# A nanobody against a Bacteroidales transcriptional repressor

The nanobody covers a mixed surface on this Bacteroidales transcriptional repressor: a helix with an exposed aromatic ring, an acidic stretch of strand and loop, and a turn bearing proline and methionine.

Target sequence: MDEVEKILEEAGVKPTANRILLMREIIGAAHPFTLADMEQRLQPMDKSTIFRTLGTFLEHRLIHEVDTGGPAMLYCRCVCEQGHEHQHIHFTCTRCGQTFCIRNIDPSCLPRPDGFQVEQVNCVMKGLCPKCAGRG

Starting nanobody: QVQLVESGGGLVRPGGSLRLSCAASGSIDELNIAGWYRQAPGKQRELVARISYFGITKYADSVKGRFTISRDNAKNAVYLQMNSLKPEDTAVYYCNARLVFDENANYWGQGTQVTVSS

Co-folded model of the target and the binder:
Amino acid sequence: MDEVEKILEEAGVKPTANRILLMREIIGAAHPFTLADMEQRLQPMDKSTIFRTLGTFLEHRLIHEVDTGGPAMLYCRCVCEQGHEHQHIHFTCTRCGQTFCIRNIDPSCLPRPDGFQVEQVNCVMKGLCPKCAGRG
Amino acid sequence: QVQLVESGGGLVRPGGSLRLSCAASGSIDELNIAGWYRQAPGKQRELVARISYFGITKYADSVKGRFTISRDNAKNAVYLQMNSLKPEDTAVYYCNARLVFDENANYWGQGTQVTVSS
């Protein structure tokens, strides 16, 4: 069984051809992506099919939406344990505008304010990405 | 070619309710991120609520718990239920939306007046 098929089946998603193709591209993505990004990568799969498939993956918590305030919604692969998909860390580069999903930092370790009921944590870091910082 | 048509504004007493509607016409495309902004006289336009195609919502702090945004994707429509209205909610309310299949398109409605006064 392919790893992608296993990921889909464990989330309760029947592994149809289009779902496998999209999830494979999502797993390989280094950054949060837009619908347009996936349309470009998945030619000739039509944009409507991609969009509906993203909807299925959102419903089954395989991905989540990232609202940076920009013109398009970004999507990102969920690799967190169930029940914690609402806690996200993202880095937006102030030079190139690229948004990165920071997967090696666990947002569940952030302290919670006393007496507050926290429904969502959306952590966005801003600065220079490794490329824009001139790292060799 | 897409027109956002707003309805549901009006005059209401404090504590009352209104339901705003926004529907897209003149297009077979679907609304993606959509929402409501408002502008009171002498103030900058501010976000009230926005909703993604898939139902993820964001609210201004001043309206949380009182306003509810929802959508009906089959009708290409977005709704704002406004409860417990206050005089401070008096403003022109504008629908805003982007399209699923034309991500560069950003559409605004003409606005609907909401007036909360005794």

Every structure and binding outcome here is computed, not measured. Numbering runs sequentially along each chain, without an antibody scheme. All substitutions are made in the working design, the best nanobody so far.

## The binding loops and the Phe51 helix

What happens with isoleucine 33 to phenylalanine, phenylalanine 54 to asparagine and phenylalanine 101 to methionine?

Prediction: binding is greatly reduced. Originally, Ile33 in CDR1 meets target Met73, Phe54 in CDR2 lies against target Phe51, Gly55, Leu58 and Glu65, and Phe101 in CDR3 meets target Lys47 and Ser48. The variant cannot be placed reliably. Small, polar asparagine may suit the helix poorly, but no substitution is isolated.

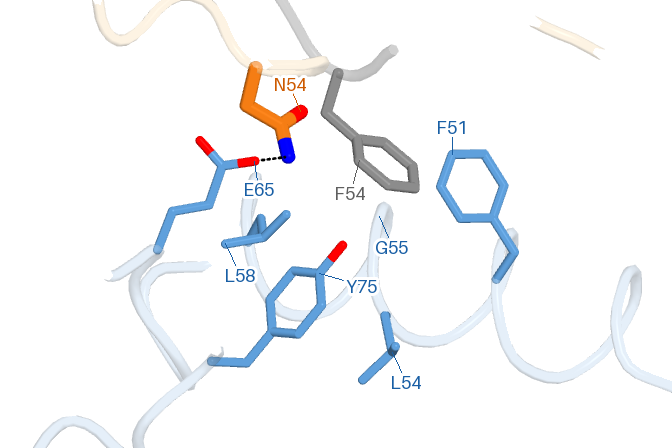
Phenylalanine 54 to asparagine near target Phe51 and Leu58, with the old side chain gray, the new orange and target residues blue. Throughout, dashed lines are the polar contacts of just the one model drawn; a bond that most other predictions lack is treated as absent in the text.

What does glutamate 103 to glutamine do?

Prediction: affinity is lower. In CDR3, Glu103 only grazes target Leu35, Ala36 and Lys47, and neutral glutamine keeps no consistent contact. Such faint contacts do not explain the drop.

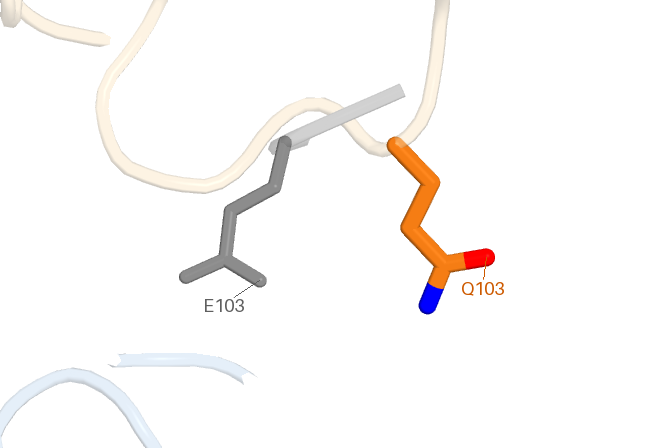
Glutamate 103 to glutamine, with the old binder overlaid on the new pose.

How about phenylalanine 54 to leucine, isoleucine 56 to arginine and valine 100 to methionine?

Prediction: affinity is much lower. Phe54's broad ring leaves the target helix, while longer side chains replace Ile56 against target Glu65 and Val100 against target Phe51. Arginine might seem a natural partner for glutamate, yet no dependable complex emerges.

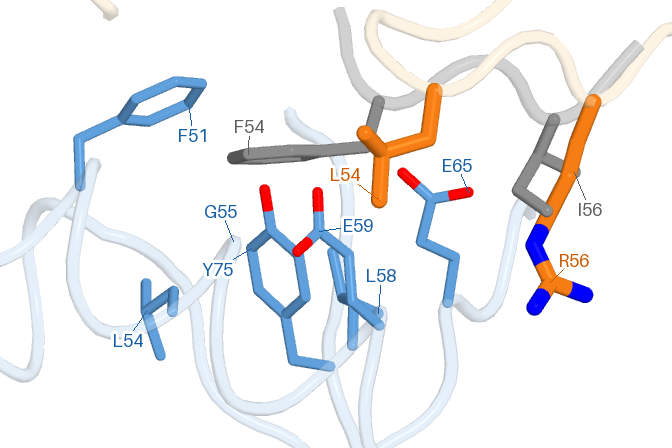
Phenylalanine 54 to leucine and isoleucine 56 to arginine, with target Phe51, Leu58 and Glu65.

## Around Glu65 and Asp67

What follows from asparagine 32 to lysine and arginine 50 to lysine?

Prediction: binding is sharply reduced. Asn32 had brushed target Phe51, and Arg50 had formed a salt bridge with target Asp67. The new pose is uncertain. Lysine keeps arginine's charge, so the cause may be its different hydrogen-bonding geometry, the added charge at 32, or both.

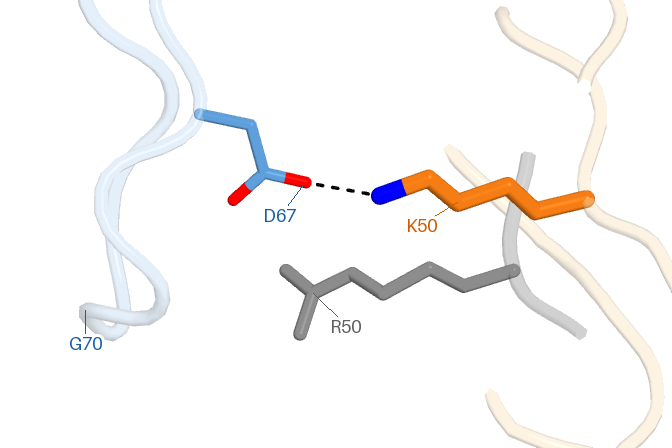
Arginine 50 to lysine beside target Asp67 and Gly70.

What about serine 52 to arginine, tyrosine 53 to phenylalanine and arginine 98 to valine?

Prediction: affinity is far lower. Before, Ser52 hydrogen-bonds to target Glu65 and touches Met73, Tyr53 leans on target Phe51, and Arg98 rests on target Pro71 and hydrogen-bonds to its backbone. Afterward there is no trustworthy pose, perhaps partly because arginine overfills serine's space.

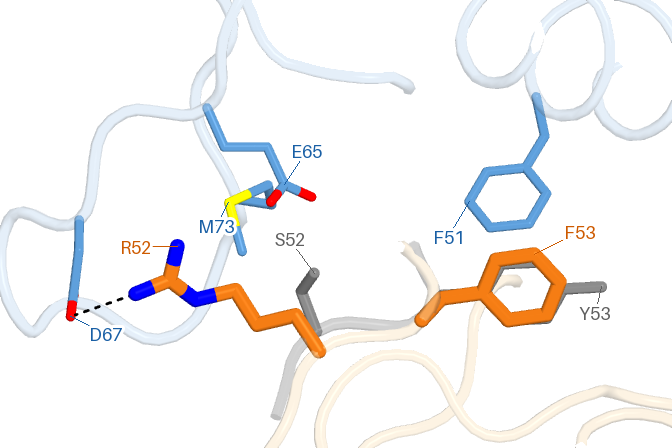
Serine 52 to arginine and tyrosine 53 to phenylalanine, with target Phe51, Glu65 and Met73.

How does lysine 58 to arginine fare?

Prediction: affinity is higher, and this becomes the working design. In CDR2, Lys58 scarcely reaches target Asp67, whereas Arg58 settles against it. Both are positive, so arginine's longer reach and broad guanidinium group probably make the difference.

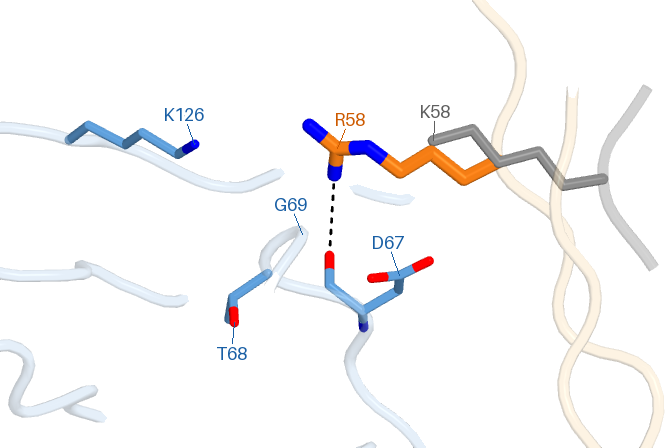
Lysine 58 to arginine near target Asp67 and Lys126.

## The Lys47 edge and CDR2

What comes of tyrosine 53 to leucine, glycine 55 to alanine and glutamate 103 to isoleucine?

Prediction: binding is much reduced. The design removes a ring from target Phe51, restricts a flexible backbone position near target Glu65, and gives up the salt bridge that Glu103 now makes with target Lys47. Without a reliable pose, the cause stays open.

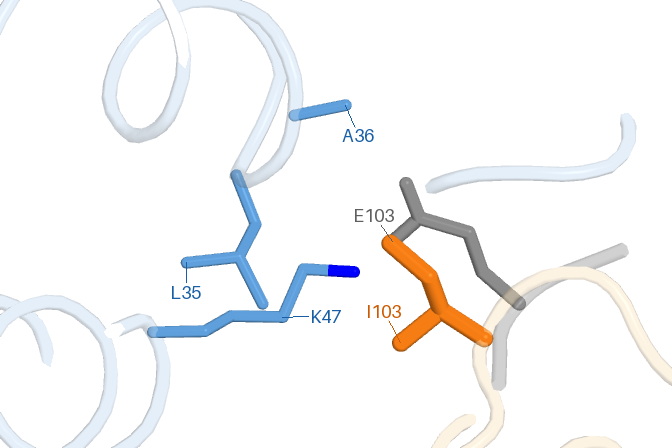
Glutamate 103 to isoleucine, overlaid on the earlier pose near target Leu35 and Lys47.

And glutamate 103 to serine alone?

Prediction: binding is essentially unchanged, and the working design keeps Glu103. Serine trades the salt bridge for a glancing contact with target Lys47, while the backbone of binder Val100 gains a hydrogen bond to that lysine. The new bond may offset the loss.

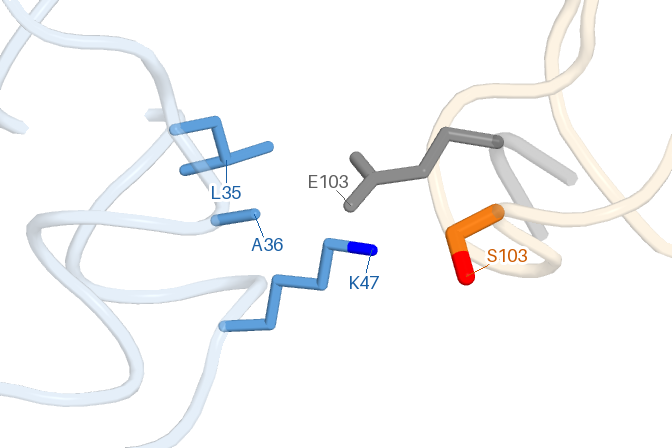
Glutamate 103 to serine beside target Leu35, Ala36 and Lys47.

What is the effect of isoleucine 56 to aspartate, arginine 58 to proline and phenylalanine 101 to tryptophan?

Prediction: affinity is far lower. No convincing complex forms, but each substitution is a plausible liability. Aspartate puts negative charge where Ile56 met target Glu65 and Met73, proline removes a partner of target Asp67, and tryptophan adds bulk by target Lys47 and Ser48.

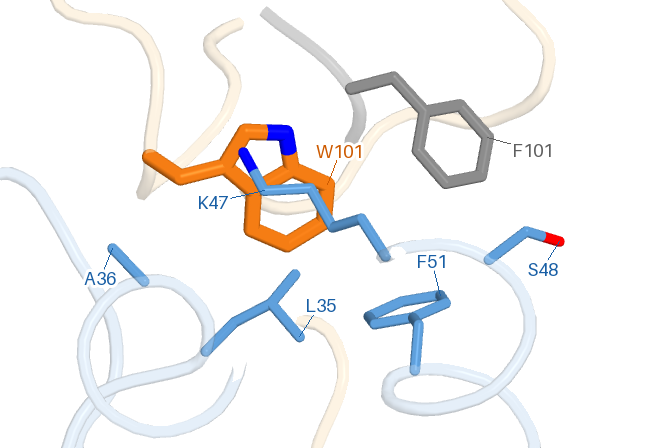
Phenylalanine 101 to tryptophan, overlaid on the earlier pose near target Lys47, Ser48 and Phe51.

Where do isoleucine 56 to leucine and alanine 105 to threonine lead?

Prediction: binding is improved, and both carry forward. Leu56 keeps isoleucine's contacts with target Glu65 and Met73, and position 105 has no lasting contact either way. The binder's Val100 backbone gains a hydrogen bond to target Lys47. Leucine's branching may fit better, though neither substitution is tested alone.

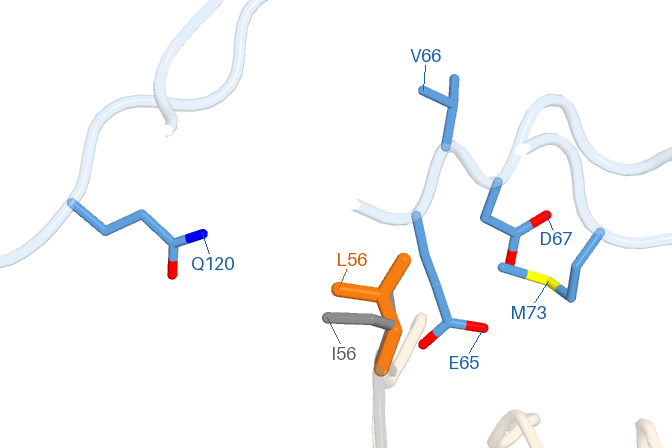
Isoleucine 56 to leucine with target Glu65 and Met73.

What happens with tyrosine 53 to phenylalanine and leucine 56 to proline?

Prediction: affinity is much lower. Phe53 still meets target Phe51, but Pro56 loses target Met73 and only skims Glu65. Binder Ser52 also loses Met73, and binder Arg50 releases target Gly69 and Gly70. A new hydrogen bond from Glu103 to the target's Ala36 backbone does not compensate. The pattern suggests that proline distorts CDR2.

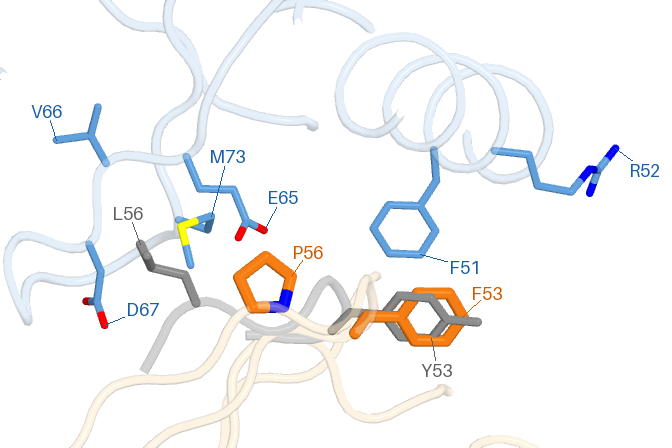
Leucine 56 to proline and tyrosine 53 to phenylalanine, with target Phe51, Glu65 and Met73.

## From Leu35 to Met73

How do asparagine 32 to glycine, glutamate 103 to serine and asparagine 106 to glutamine fare together?

Prediction: affinity is higher, and all three enter the working design. Gly32 gives up a faint contact with target Phe51, Ser103 exchanges the salt bridge to target Lys47 for light touches on Pro71 and Ala72, and position 106 still lacks a stable contact. Binder Val100 loses its bond to Lys47.

The gains lie elsewhere: Ile33 reaches target Ala72, and Phe101 adds target Leu35 and Phe51. Smaller neighbors may let these hydrophobic side chains settle closer, but the credit belongs to the combination.

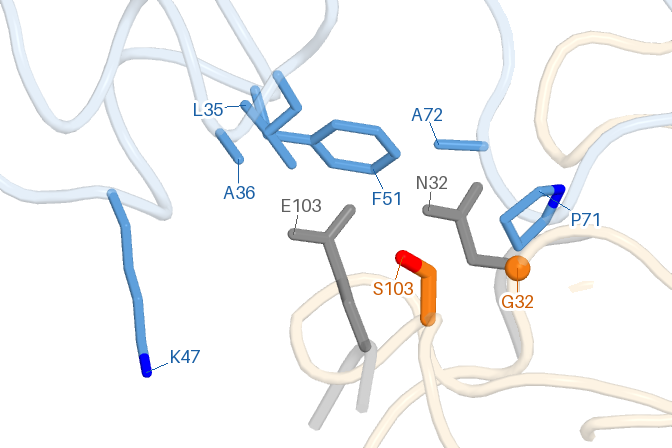
Glutamate 103 to serine and asparagine 32 to glycine, with target Lys47, Phe51, Pro71 and Ala72.

What does serine 52 to lysine do?

Prediction: binding is greatly reduced. Serine's short side chain had hydrogen-bonded to target Glu65 while tucked against Met73, and with lysine the nanobody finds no reliable placement. This lone substitution suggests that fit matters more here than a complementary charge.

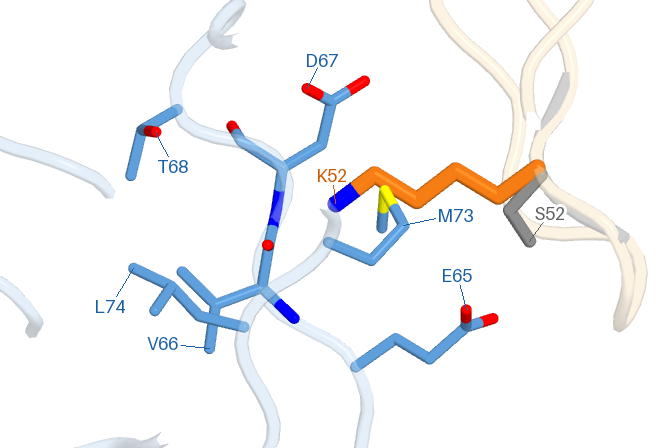
Serine 52 to lysine, overlaid on the earlier pose near target Glu65 and Met73.

What about phenylalanine 101 to histidine?

Prediction: affinity is about the same, so Phe101 stays. Histidine keeps target Lys47, loses Leu35, Ser48 and Phe51, and hydrogen-bonds to target Glu39. The polar bond seems to balance the lost packing.

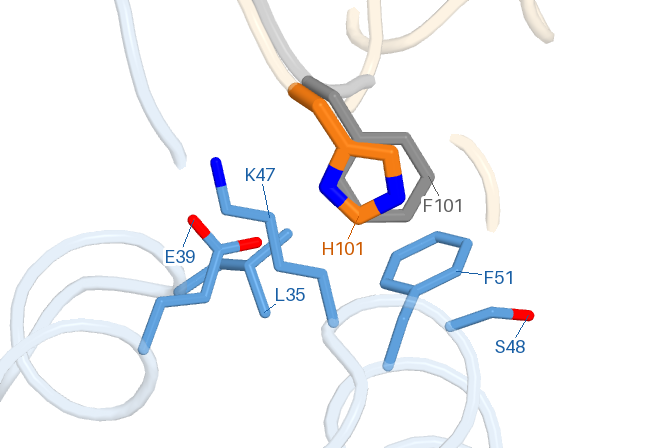
Phenylalanine 101 to histidine with target Leu35, Glu39 and Lys47.

What results from isoleucine 33 to valine, glycine 55 to histidine and phenylalanine 101 to tyrosine?

Prediction: binding is roughly unchanged, and none is adopted. Val33 retains target Met73 but not Ala72, His55 loses a faint touch on target Glu65, and Tyr101 preserves phenylalanine's contacts, as befits a similar ring. Meanwhile Arg50 gains packing against target Asp67, and Leu56 loses target Met73.

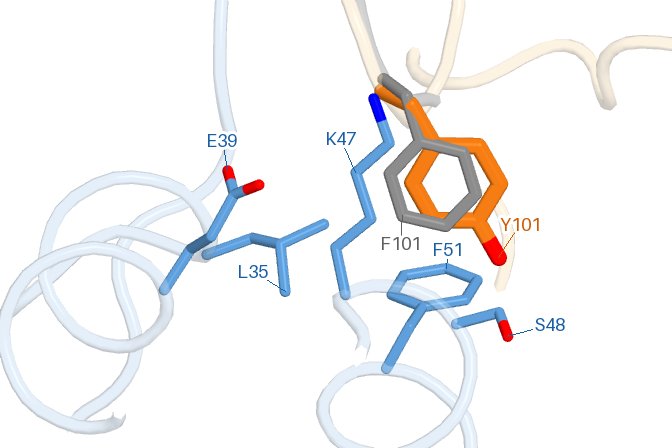
Phenylalanine 101 to tyrosine with target Leu35, Lys47, Ser48 and Phe51.

How about phenylalanine 54 to threonine, arginine 58 to serine and arginine 98 to valine?

Prediction: affinity is far lower. Shorter side chains replace the ring on the target helix, the salt bridge Arg58 now forms with target Asp67, and the contact with target Pro71. No credible pose remains, and any of these losses could contribute.

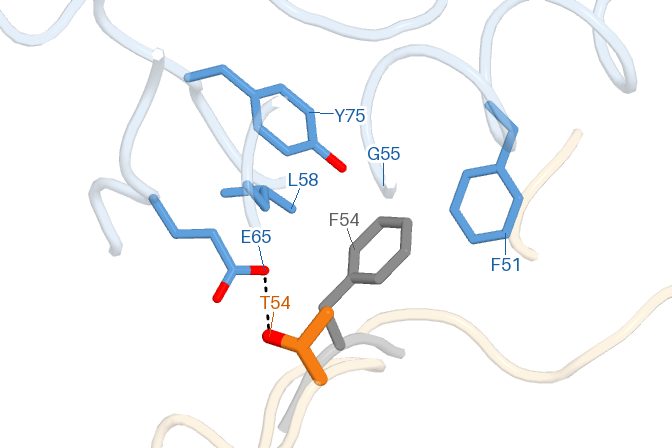
Phenylalanine 54 to threonine near target Phe51, Gly55, Leu58 and Glu65.

What follows from serine 52 to proline, tyrosine 53 to arginine and phenylalanine 101 to tryptophan?

Prediction: binding is strongly reduced. Proline lacks the hydroxyl that bonded to target Glu65, arginine replaces a ring on target Phe51, and tryptophan may crowd the target's Leu35, Lys47 and Ser48. The pose is too uncertain to separate these effects.

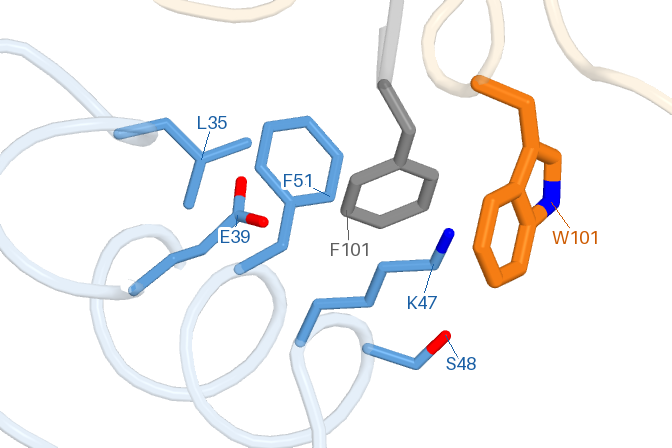
Phenylalanine 101 to tryptophan, overlaid on the earlier pose near target Leu35, Lys47 and Phe51.

## The whole interface

The best design combines asparagine 32 to glycine, isoleucine 56 to leucine, lysine 58 to arginine, glutamate 103 to serine, alanine 105 to threonine and asparagine 106 to glutamine. Its predicted affinity is much higher than the starting nanobody's, and its interface is modelled with confidence.

Final nanobody: QVQLVESGGGLVRPGGSLRLSCAASGSIDELGIAGWYRQAPGKQRELVARISYFGLTRYADSVKGRFTISRDNAKNAVYLQMNSLKPEDTAVYYCNARLVFDSNTQYWGQGTQVTVSS

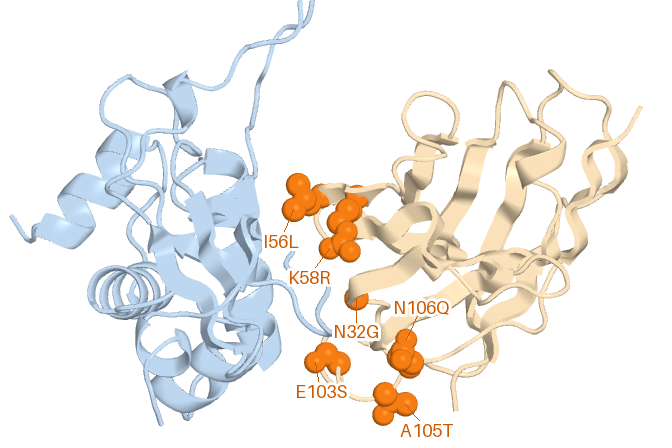
The final complex, with the target pale blue, the binder pale orange and substituted side chains as orange spheres.

The predictions favor a hydrophobic cluster around target Phe51, built from binder Tyr53, Phe54, Val100 and Phe101. Position 101 also accepts histidine or tyrosine. Target Glu65 and Met73 suit a small hydrogen-bonding serine at binder position 52 and aliphatic side chains at 33 and 56. Binder arginines at 50 and 58 pair with target Asp67, although the latter sits near the target's positive Lys126, and binder Arg98 covers target Pro71. A salt bridge from position 103 appears dispensable: serine serves there, though glutamine lowers predicted affinity.

The clearest thing to avoid is a long, charged side chain at 52. The predictions also disfavor designs that put proline in CDR2, place tryptophan at 101, or replace Arg50, Phe54 or Arg98, though those warnings all come from combined substitutions.